Researcher: A histidine sits between two acidic residues on a helix of our target, an acylphosphatase from Saccharospirillaceae. The binder is a nanobody, numbered sequentially rather than by an antibody scheme.

Target: MLCMKAWVYGKVQGVGYRMYCRKRARELGVAGYAQNLPDGRVEVLMYGEEDALSAMIDSLHEGPRFSQVLGVDVERVSTGETPPQGFMTG

Starting binder: EVQLQESGGGLVQAGGSLRLSCAASGSIANAWAMGWYRQAPGKQREVVAVIKSSGSTNYVDSVKGRFTISRDNAKNTVYLQMNSLKPEDTAVYYCNVKPRSSLFDSEWGKGTLVTVSS

In silico complex, binder last:
């Protein structure tokens, strides 16, 4: 299991991006969250198996139909003591 | 490790065209994304165009309709066709590749200067 954080930029707020992330994460068995940031980016926390996270990153780059993803920056992060248990939107 | 070398920059008058090339030392066929970025003096590096593994493209609004990103996987090369150039397009242009072989790494070229005179 790996924990990763991604920052997605482009036209990614107000286009169903966070709900798209939740749907894909649930299909892939990825826990975490997708959250709009004040600067227009979407922050995505992802916890799961490496193959599932690789597939999730593919999905982050594509985005839903009305989005325009210009980039995804990814970092490895610590889960802390309590790993996430589902996928939330905020 | 993939090494990237940009070329095709130069001095051009406004309204002119340039084609940038980014030669990769290894296969680019299996990348999440590839893109062109630019950095004008005193500004942060900004994304210009991206081409995804699916072949889909996205552009920053200021270049839509003028710039076209493409790739040739057989030649391991990414291109940026720049038409209708404006003085505000003046910048060092960088190629970036996000290889699937690493979840965290991306590779950058050293840049090629584009100067657009009025």
């Amino acid at each position: 299991m790996l924990c990763m954080k991604a920052w997605v930029y482009g036209k990614v707020q107000g286009v169903g991006y966070r709900m798209y992330c939740r749907k894909r994460a649930r299909e892939l068995g990825v826990a975490g969250y997708a959250q709009n940031l004040p600067d227009g980016r979407v922050e995505v926390l992802m916890y799961g198996e490496e193959d599932a996270l690789s597939a999730m990153i593919d999905s982050l780059h594509e985005g839903p139909r009305f989005s325009q993803v210009l980039g995804v920056d990814v970092e490895r992060v610590s889960t802390g003591e309590t790993p996430p248990q589902g996928f939330m939107t905020g | 490790e993939v090494q990237l070398q940009e070329s095709g920059g130069g001095l051009v008058q406004a309204g002119g065209s340039l084609r940038l090339s980014c030669a990769a030392s290894g296969s680019i066929a299996n990348a999440w994304a590839m893109g062109w970025y630019r950095q004008a003096p005193g500004k942060q590096r900004e994304v210009v165009a991206v081409i995804k593994s699916s072949g889909s493209t996205n552009y920053v609004d200021s270049v839509k309709g003028r710039f076209t990103i493409s790739r040739d996987n057989a030649k391991n090369t990414v291109y940026l066709q720049m038409n209708s150039l404006k003085p505000e397009d003046t910048a060092v242009y960088y190629c970036n590749v996000k290889p699937r072989s690493s979840l965290f790494d991306s590779e950058w070229g050293k840049g090629t200067l584009v100067t657009v005179s009025s």

Modeller: That is the target's His61, flanked by Asp58 and Glu62, with strands nearby carrying Leu70 and Val74. All structures and effects here are computed, not measured.

Researcher: In the binder's CDR2, would Ser53→Leu with Tyr59→Asp be a gain or a loss?

Modeller: A predicted loss. Ser53 only grazes the target's Asp58 and Glu62, and Tyr59 its Gln68 and Leu70. The variant has no reliable placement, and neither mutation can be singled out.

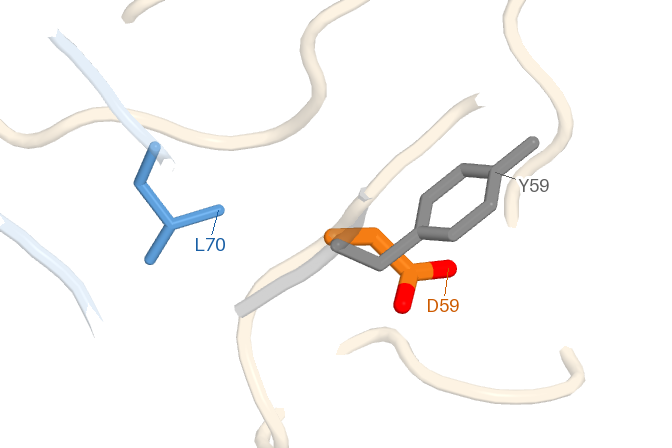
Tyr59→Asp near the target's Leu70, with the old side chain gray, the new one orange and target residues blue. Here and below, any dashes link polar atoms that lie close in one sampled model; only those that persist from model to model count as bonds in the text.

Researcher: Does the CDR2 variant Asn58→Leu hold on as well as before?

Modeller: No, less well in the prediction. Asn58 rests against the target's Gln68. Leucine gives no trustworthy pose, perhaps because that polar neighbour suits an amide better.

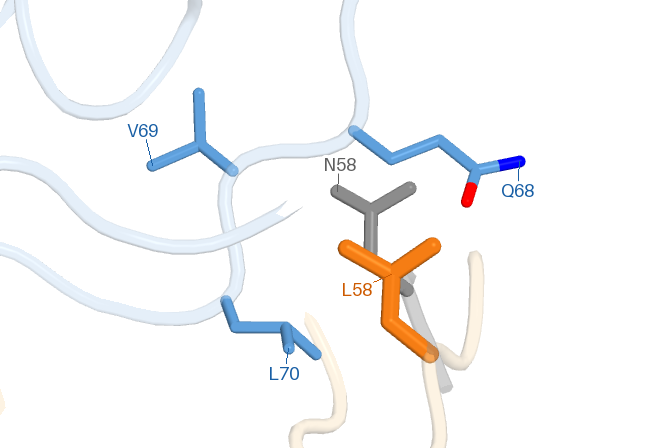
Asn58→Leu with the target's Gln68, Val69 and Leu70.

Researcher: Does Lys98→Arg, in CDR3, leave binding intact?

Modeller: No, it is predicted to impair it. Lys98 lies against the target's His61. Arginine keeps the charge but leaves the docking uncertain, so shape may matter.

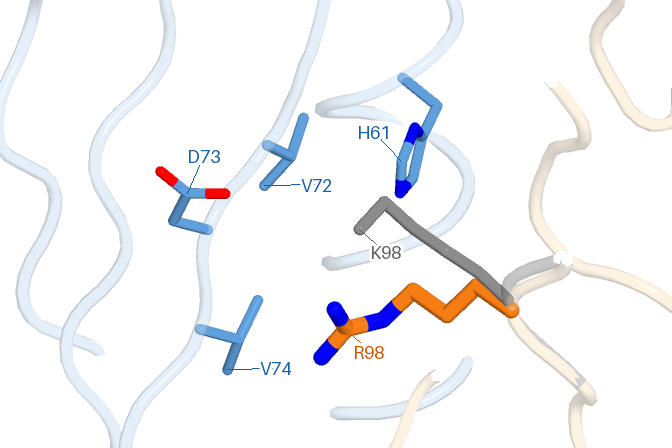
Lys98→Arg with the target's His61, Val72, Asp73 and Val74.

Researcher: Does Val50→Ile, in CDR2, cost us anything?

Modeller: Yes, a great deal of predicted binding. Val50 meets the target's Leu70. Isoleucine is just one carbon larger, yet no dependable pose emerges, suggesting a tight fit.

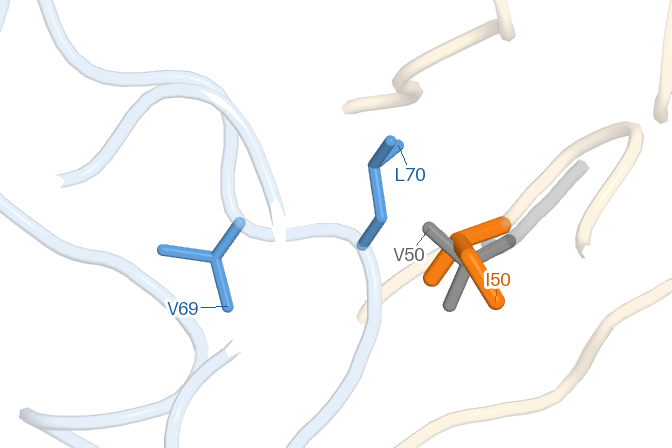
Val50→Ile with the target's Val69 and Leu70.

Researcher: Suppose we introduce Lys98→Glu. What happens?

Modeller: Binding is expected to weaken sharply, with no credible pose. Replacing the lysine beside the target's His61 puts negative charge near its Asp73, which plausibly repels it.

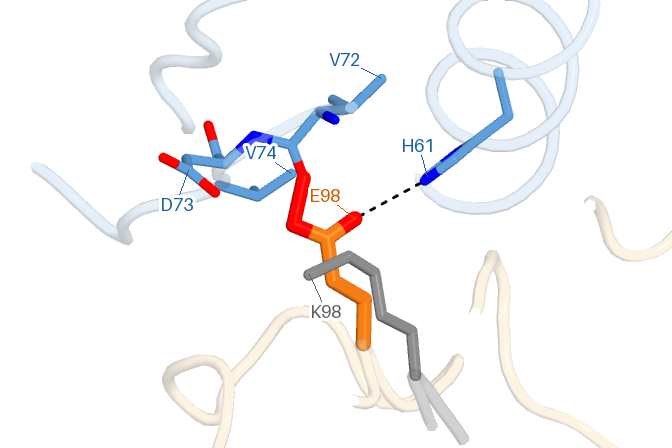
Lys98→Glu with the target's His61, Val72, Asp73 and Val74.

Researcher: Is Tyr59→Leu alone enhancing, neutral or detrimental?

Modeller: Neutral, as modelled. Either side chain merely brushes the target's Gln68 and Leu70. Elsewhere, the binder's Val47 leaves the target's Tyr9, and its Lys52 loses a hydrogen bond to the target's His61 backbone, at no evident cost. The starting design remains the current lead.

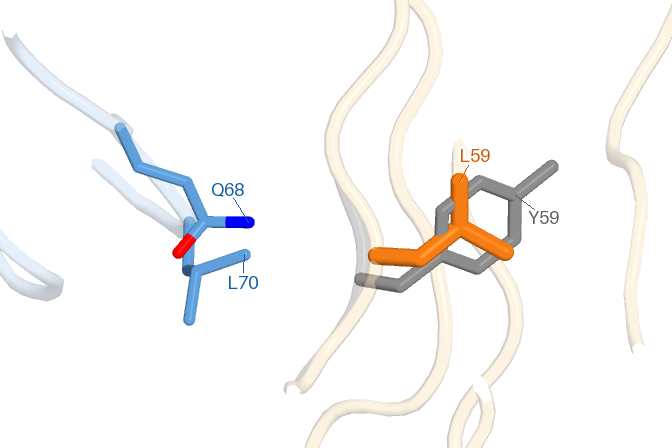
Tyr59→Leu with the target's Gln68 and Leu70.

Researcher: Would Asn58→His be a gain or a loss?

Modeller: A large predicted loss, without a convincing pose. Histidine is polar, so polarity alone seems insufficient beside the target's Gln68. Asparagine's compact shape may count too.

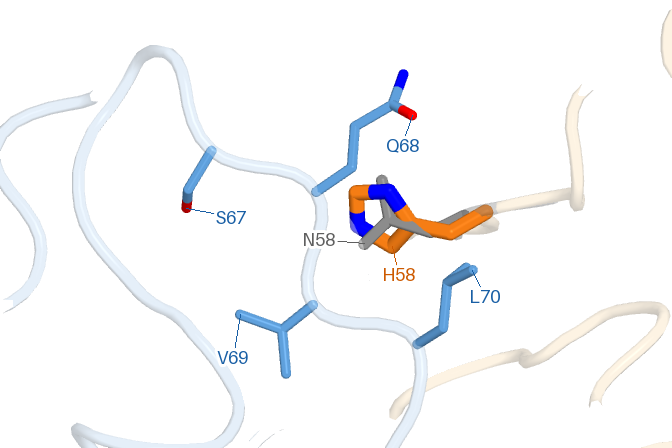
Asn58→His with the target's Ser67, Gln68, Val69 and Leu70.

Researcher: Does the Ser53→Arg variant hold on as well?

Modeller: Yes, and far better, the model predicts. Serine hardly reaches the target's acidic helix, whereas the long, positive arginine forms a salt bridge with its Asp58. The binder's Trp32 also gains a hydrogen bond to the backbone of the target's Ser54. This becomes the current lead.

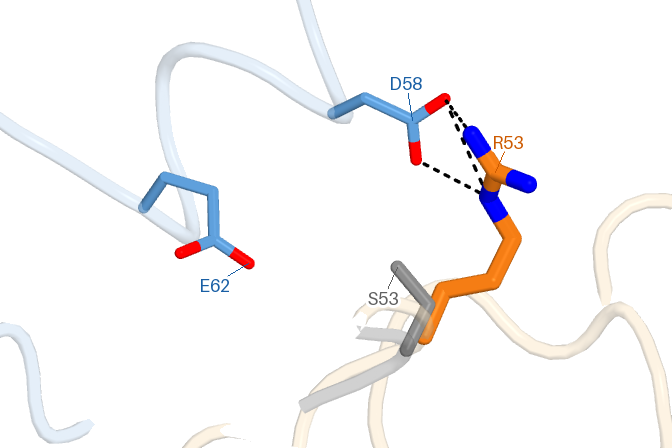
Ser53→Arg with the target's Asp58 and Glu62.

Researcher: From there, does Arg53→Leu leave binding intact?

Modeller: No, predicted binding suffers badly and the pose becomes unreliable. Leucine cannot pair with the target's Asp58, which supports charge, rather than mere bulk, as arginine's advantage.

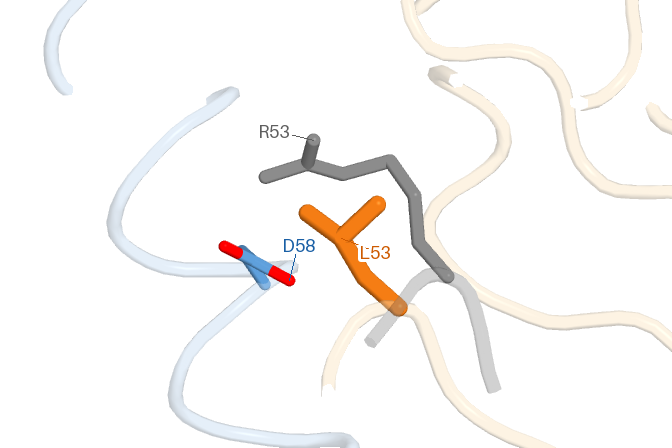
Arg53→Leu with the target's Asp58.

Researcher: Does Lys98→Ile cost us anything?

Modeller: Yes, the computed loss is heavy. In the current lead, Lys98 both leans on the target's His61 and forms a salt bridge with its Asp73. Isoleucine lacks the reach and charge for that, and cannot be placed with confidence.

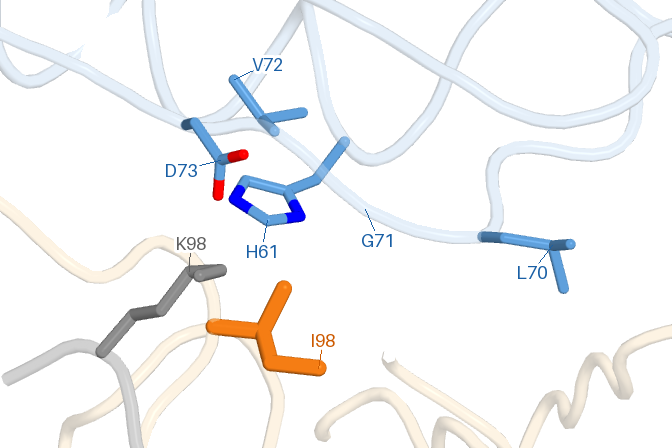
Lys98→Ile with the target's His61, Leu70, Gly71, Val72 and Asp73.

Researcher: Suppose Lys98→Arg goes into this Arg53 background?

Modeller: Predicted binding weakens. Arginine only skims the target's His61, Val72, Asp73 and Val74, losing both the packing and the salt bridge. Lysine's slimmer tip apparently fits better.

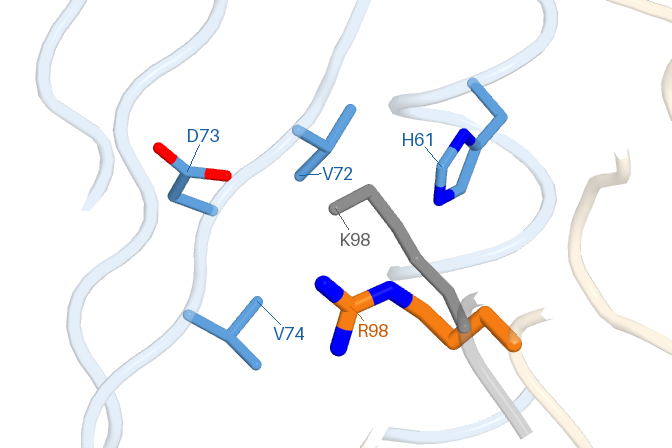
Lys98→Arg with the target's His61, Val72, Asp73 and Val74.

Researcher: How would you classify Val50→Tyr?

Modeller: Strongly detrimental in the prediction, with no settled pose. An aromatic ring probably crowds the spot where valine meets the target's Leu70, consistent with the isoleucine step.

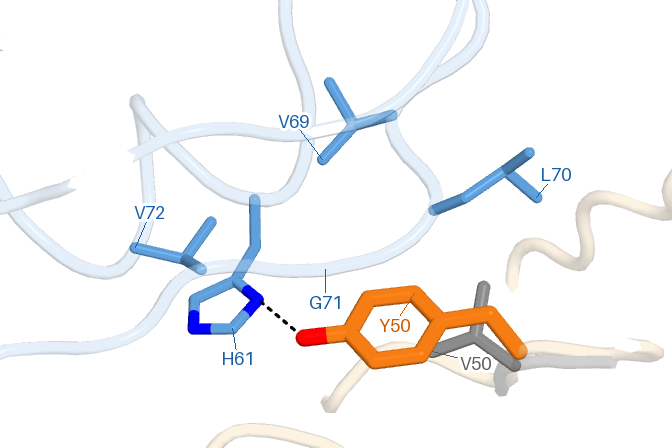
Val50→Tyr with the target's His61, Val69, Leu70, Gly71 and Val72.

Researcher: Would Phe104→Glu, in CDR3, be a gain or a loss?

Modeller: A predicted gain, giving a new current lead. Phenylalanine lies against the target's Glu75 and Arg76. Glutamate instead contacts its Met4 and Val74, while the binder's Leu103 gains packing against the target's Ile57. No salt bridge appears, so the benefit may come from the loop seating better.

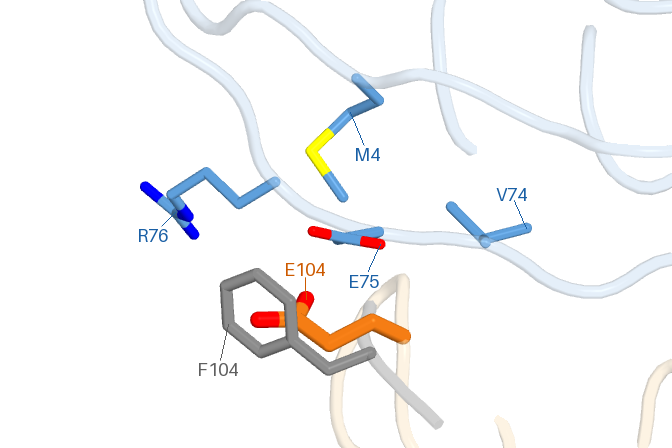
Phe104→Glu with the target's Met4, Val74, Glu75 and Arg76.

Researcher: Does the Glu104→Ser variant hold on as well?

Modeller: No, it is expected to hold less well. Serine touches the target's Glu75 but gives up Met4 and Val74, probably being too short to reach them.

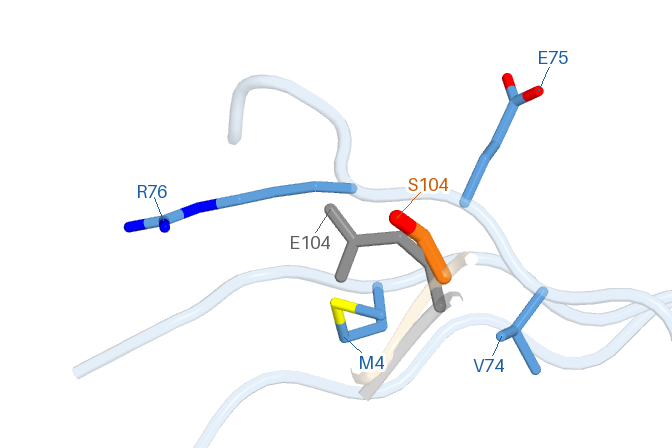
Glu104→Ser with the target's Met4, Val74, Glu75 and Arg76.

Researcher: Does Arg53→Met with Ser56→Lys, both in CDR2, leave binding intact?

Modeller: No, the predicted damage is severe, and no reliable pose remains. The mutations remove Arg53's salt bridge to the target's Asp58 and the Ser56 hydroxyl that hydrogen-bonds to its Glu62. The added lysine evidently does not compensate, though the two effects cannot be separated.

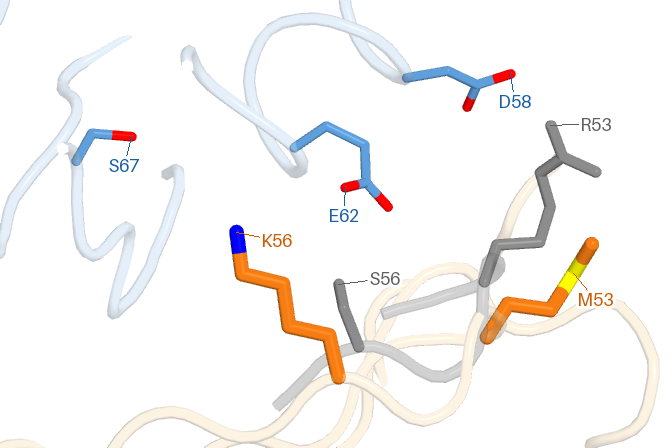
Ser56→Lys and Arg53→Met with the target's Asp58, Glu62 and Ser67.

Researcher: Does Trp32→Val in CDR1, together with Val50→Lys, cost us anything?

Modeller: Yes, much of the predicted binding. Trp32 covers the target's Ser54, Ile57, Asp58 and His61; valine keeps only the last two and loses the backbone hydrogen bond. Lys50 still meets the target's Leu70, but brings charge to a hydrophobic contact. Elsewhere the binder gains polar links to Asp58 and Glu62 while losing its hold on Tyr9 and the His61 backbone. Either mutation could be responsible.

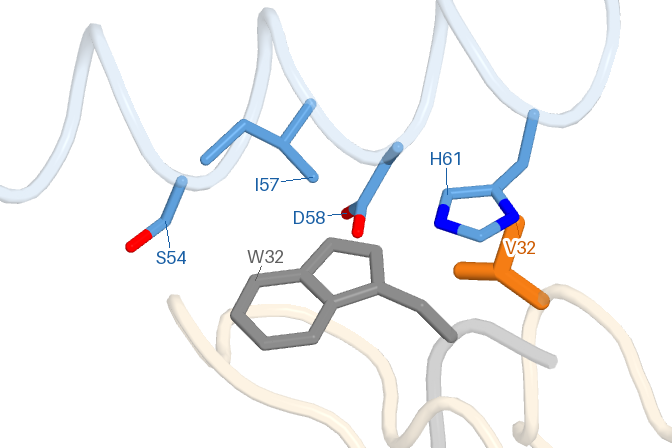
Trp32→Val with the target's Ser54, Ile57, Asp58 and His61.

Researcher: Suppose we introduce Trp32→Arg with Ser56→Asn?

Modeller: Binding is predicted to improve, and both carry forward. Arg32 keeps tryptophan's packing on the target's Ile57 and His61 and its hydrogen bond to the Ser54 backbone, adding one to that serine's side chain and a salt bridge with Asp58. Asn56 gives up the hydrogen bond to the target's Glu62, but the backbone of the binder's Ser54 gains one. The binder's Arg100 also settles against Asp58, while its Lys52 stops packing on His61. Arginine's chemistry suits this helix, though neither mutation is isolated.

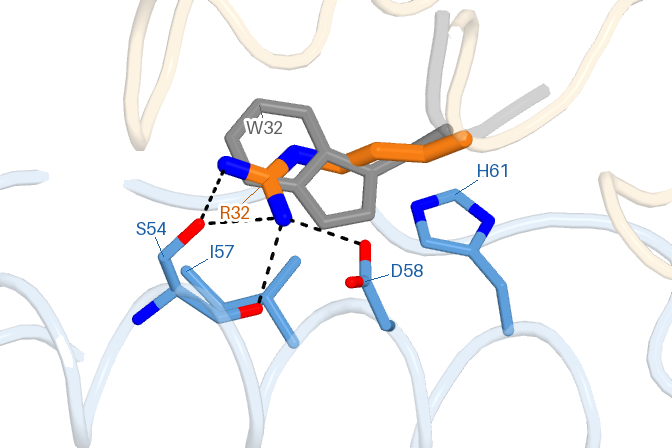
Trp32→Arg with the target's Ser54, Ile57, Asp58 and His61.

Researcher: How would you classify Arg32→Phe with the binder's Ser54→Val, in CDR2?

Modeller: Strongly detrimental, as computed, with no dependable pose. Phenylalanine cannot make Arg32's polar links to the target's Ser54 and Asp58, and valine lacks the hydroxyl that bonds to its Glu62. Either change, or both, may explain it.

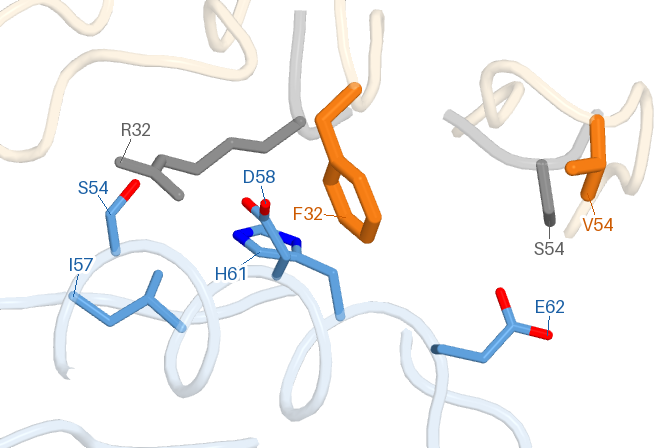
Arg32→Phe and Ser54→Val with the target's Ser54, Ile57, Asp58, His61 and Glu62.

Researcher: Which design is best overall?

Modeller: The one carrying Trp32→Arg, Ser53→Arg, Ser56→Asn and Phe104→Glu. Its modelled interface is confident, and its predicted binding is far better than the starting design's.

Final binder: EVQLQESGGGLVQAGGSLRLSCAASGSIANARAMGWYRQAPGKQREVVAVIKRSGNTNYVDSVKGRFTISRDNAKNTVYLQMNSLKPEDTAVYYCNVKPRSSLEDSEWGKGTLVTVSS

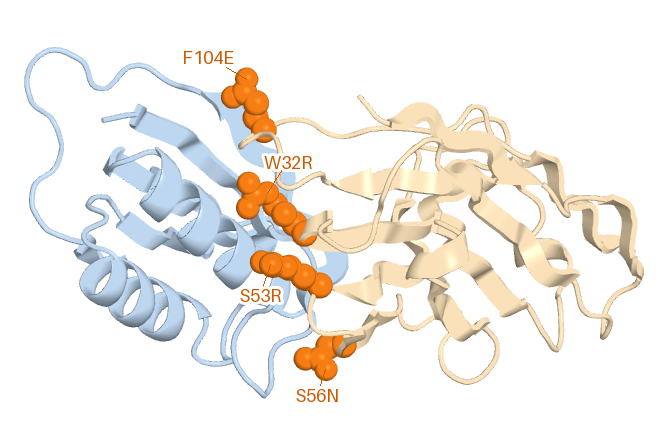
The final complex, with the target pale blue, the binder pale orange and side chains that differ from the start as orange spheres.

Researcher: So what does this target want from a binder?

Modeller: The predictions favor long, positive side chains around the target's Asp58, supplied by the binder's Arg32, Arg53 and Arg100, with Arg53 the best supported. They favor lysine specifically at binder position 98, spanning the target's His61 and Asp73. The binder's Ser54 offers hydrogen bonds to the target's Glu62, and its Lys52 to the backbone of His61 and Val69.

Along the strands, the predictions prefer compact binder residues: Val50 against the target's Leu70, and Asn58 against its Gln68. The binder's Leu103 and Glu104 cover the patch formed by the target's Met4, Ile57 and Val74, where glutamate at 104 fares better than phenylalanine or serine. Binder position 59 tolerates leucine.

The predictions argue against enlarging binder positions 50 or 58, replacing Lys98 even with arginine, or trading the polar side chains that face the acidic helix for hydrophobic ones.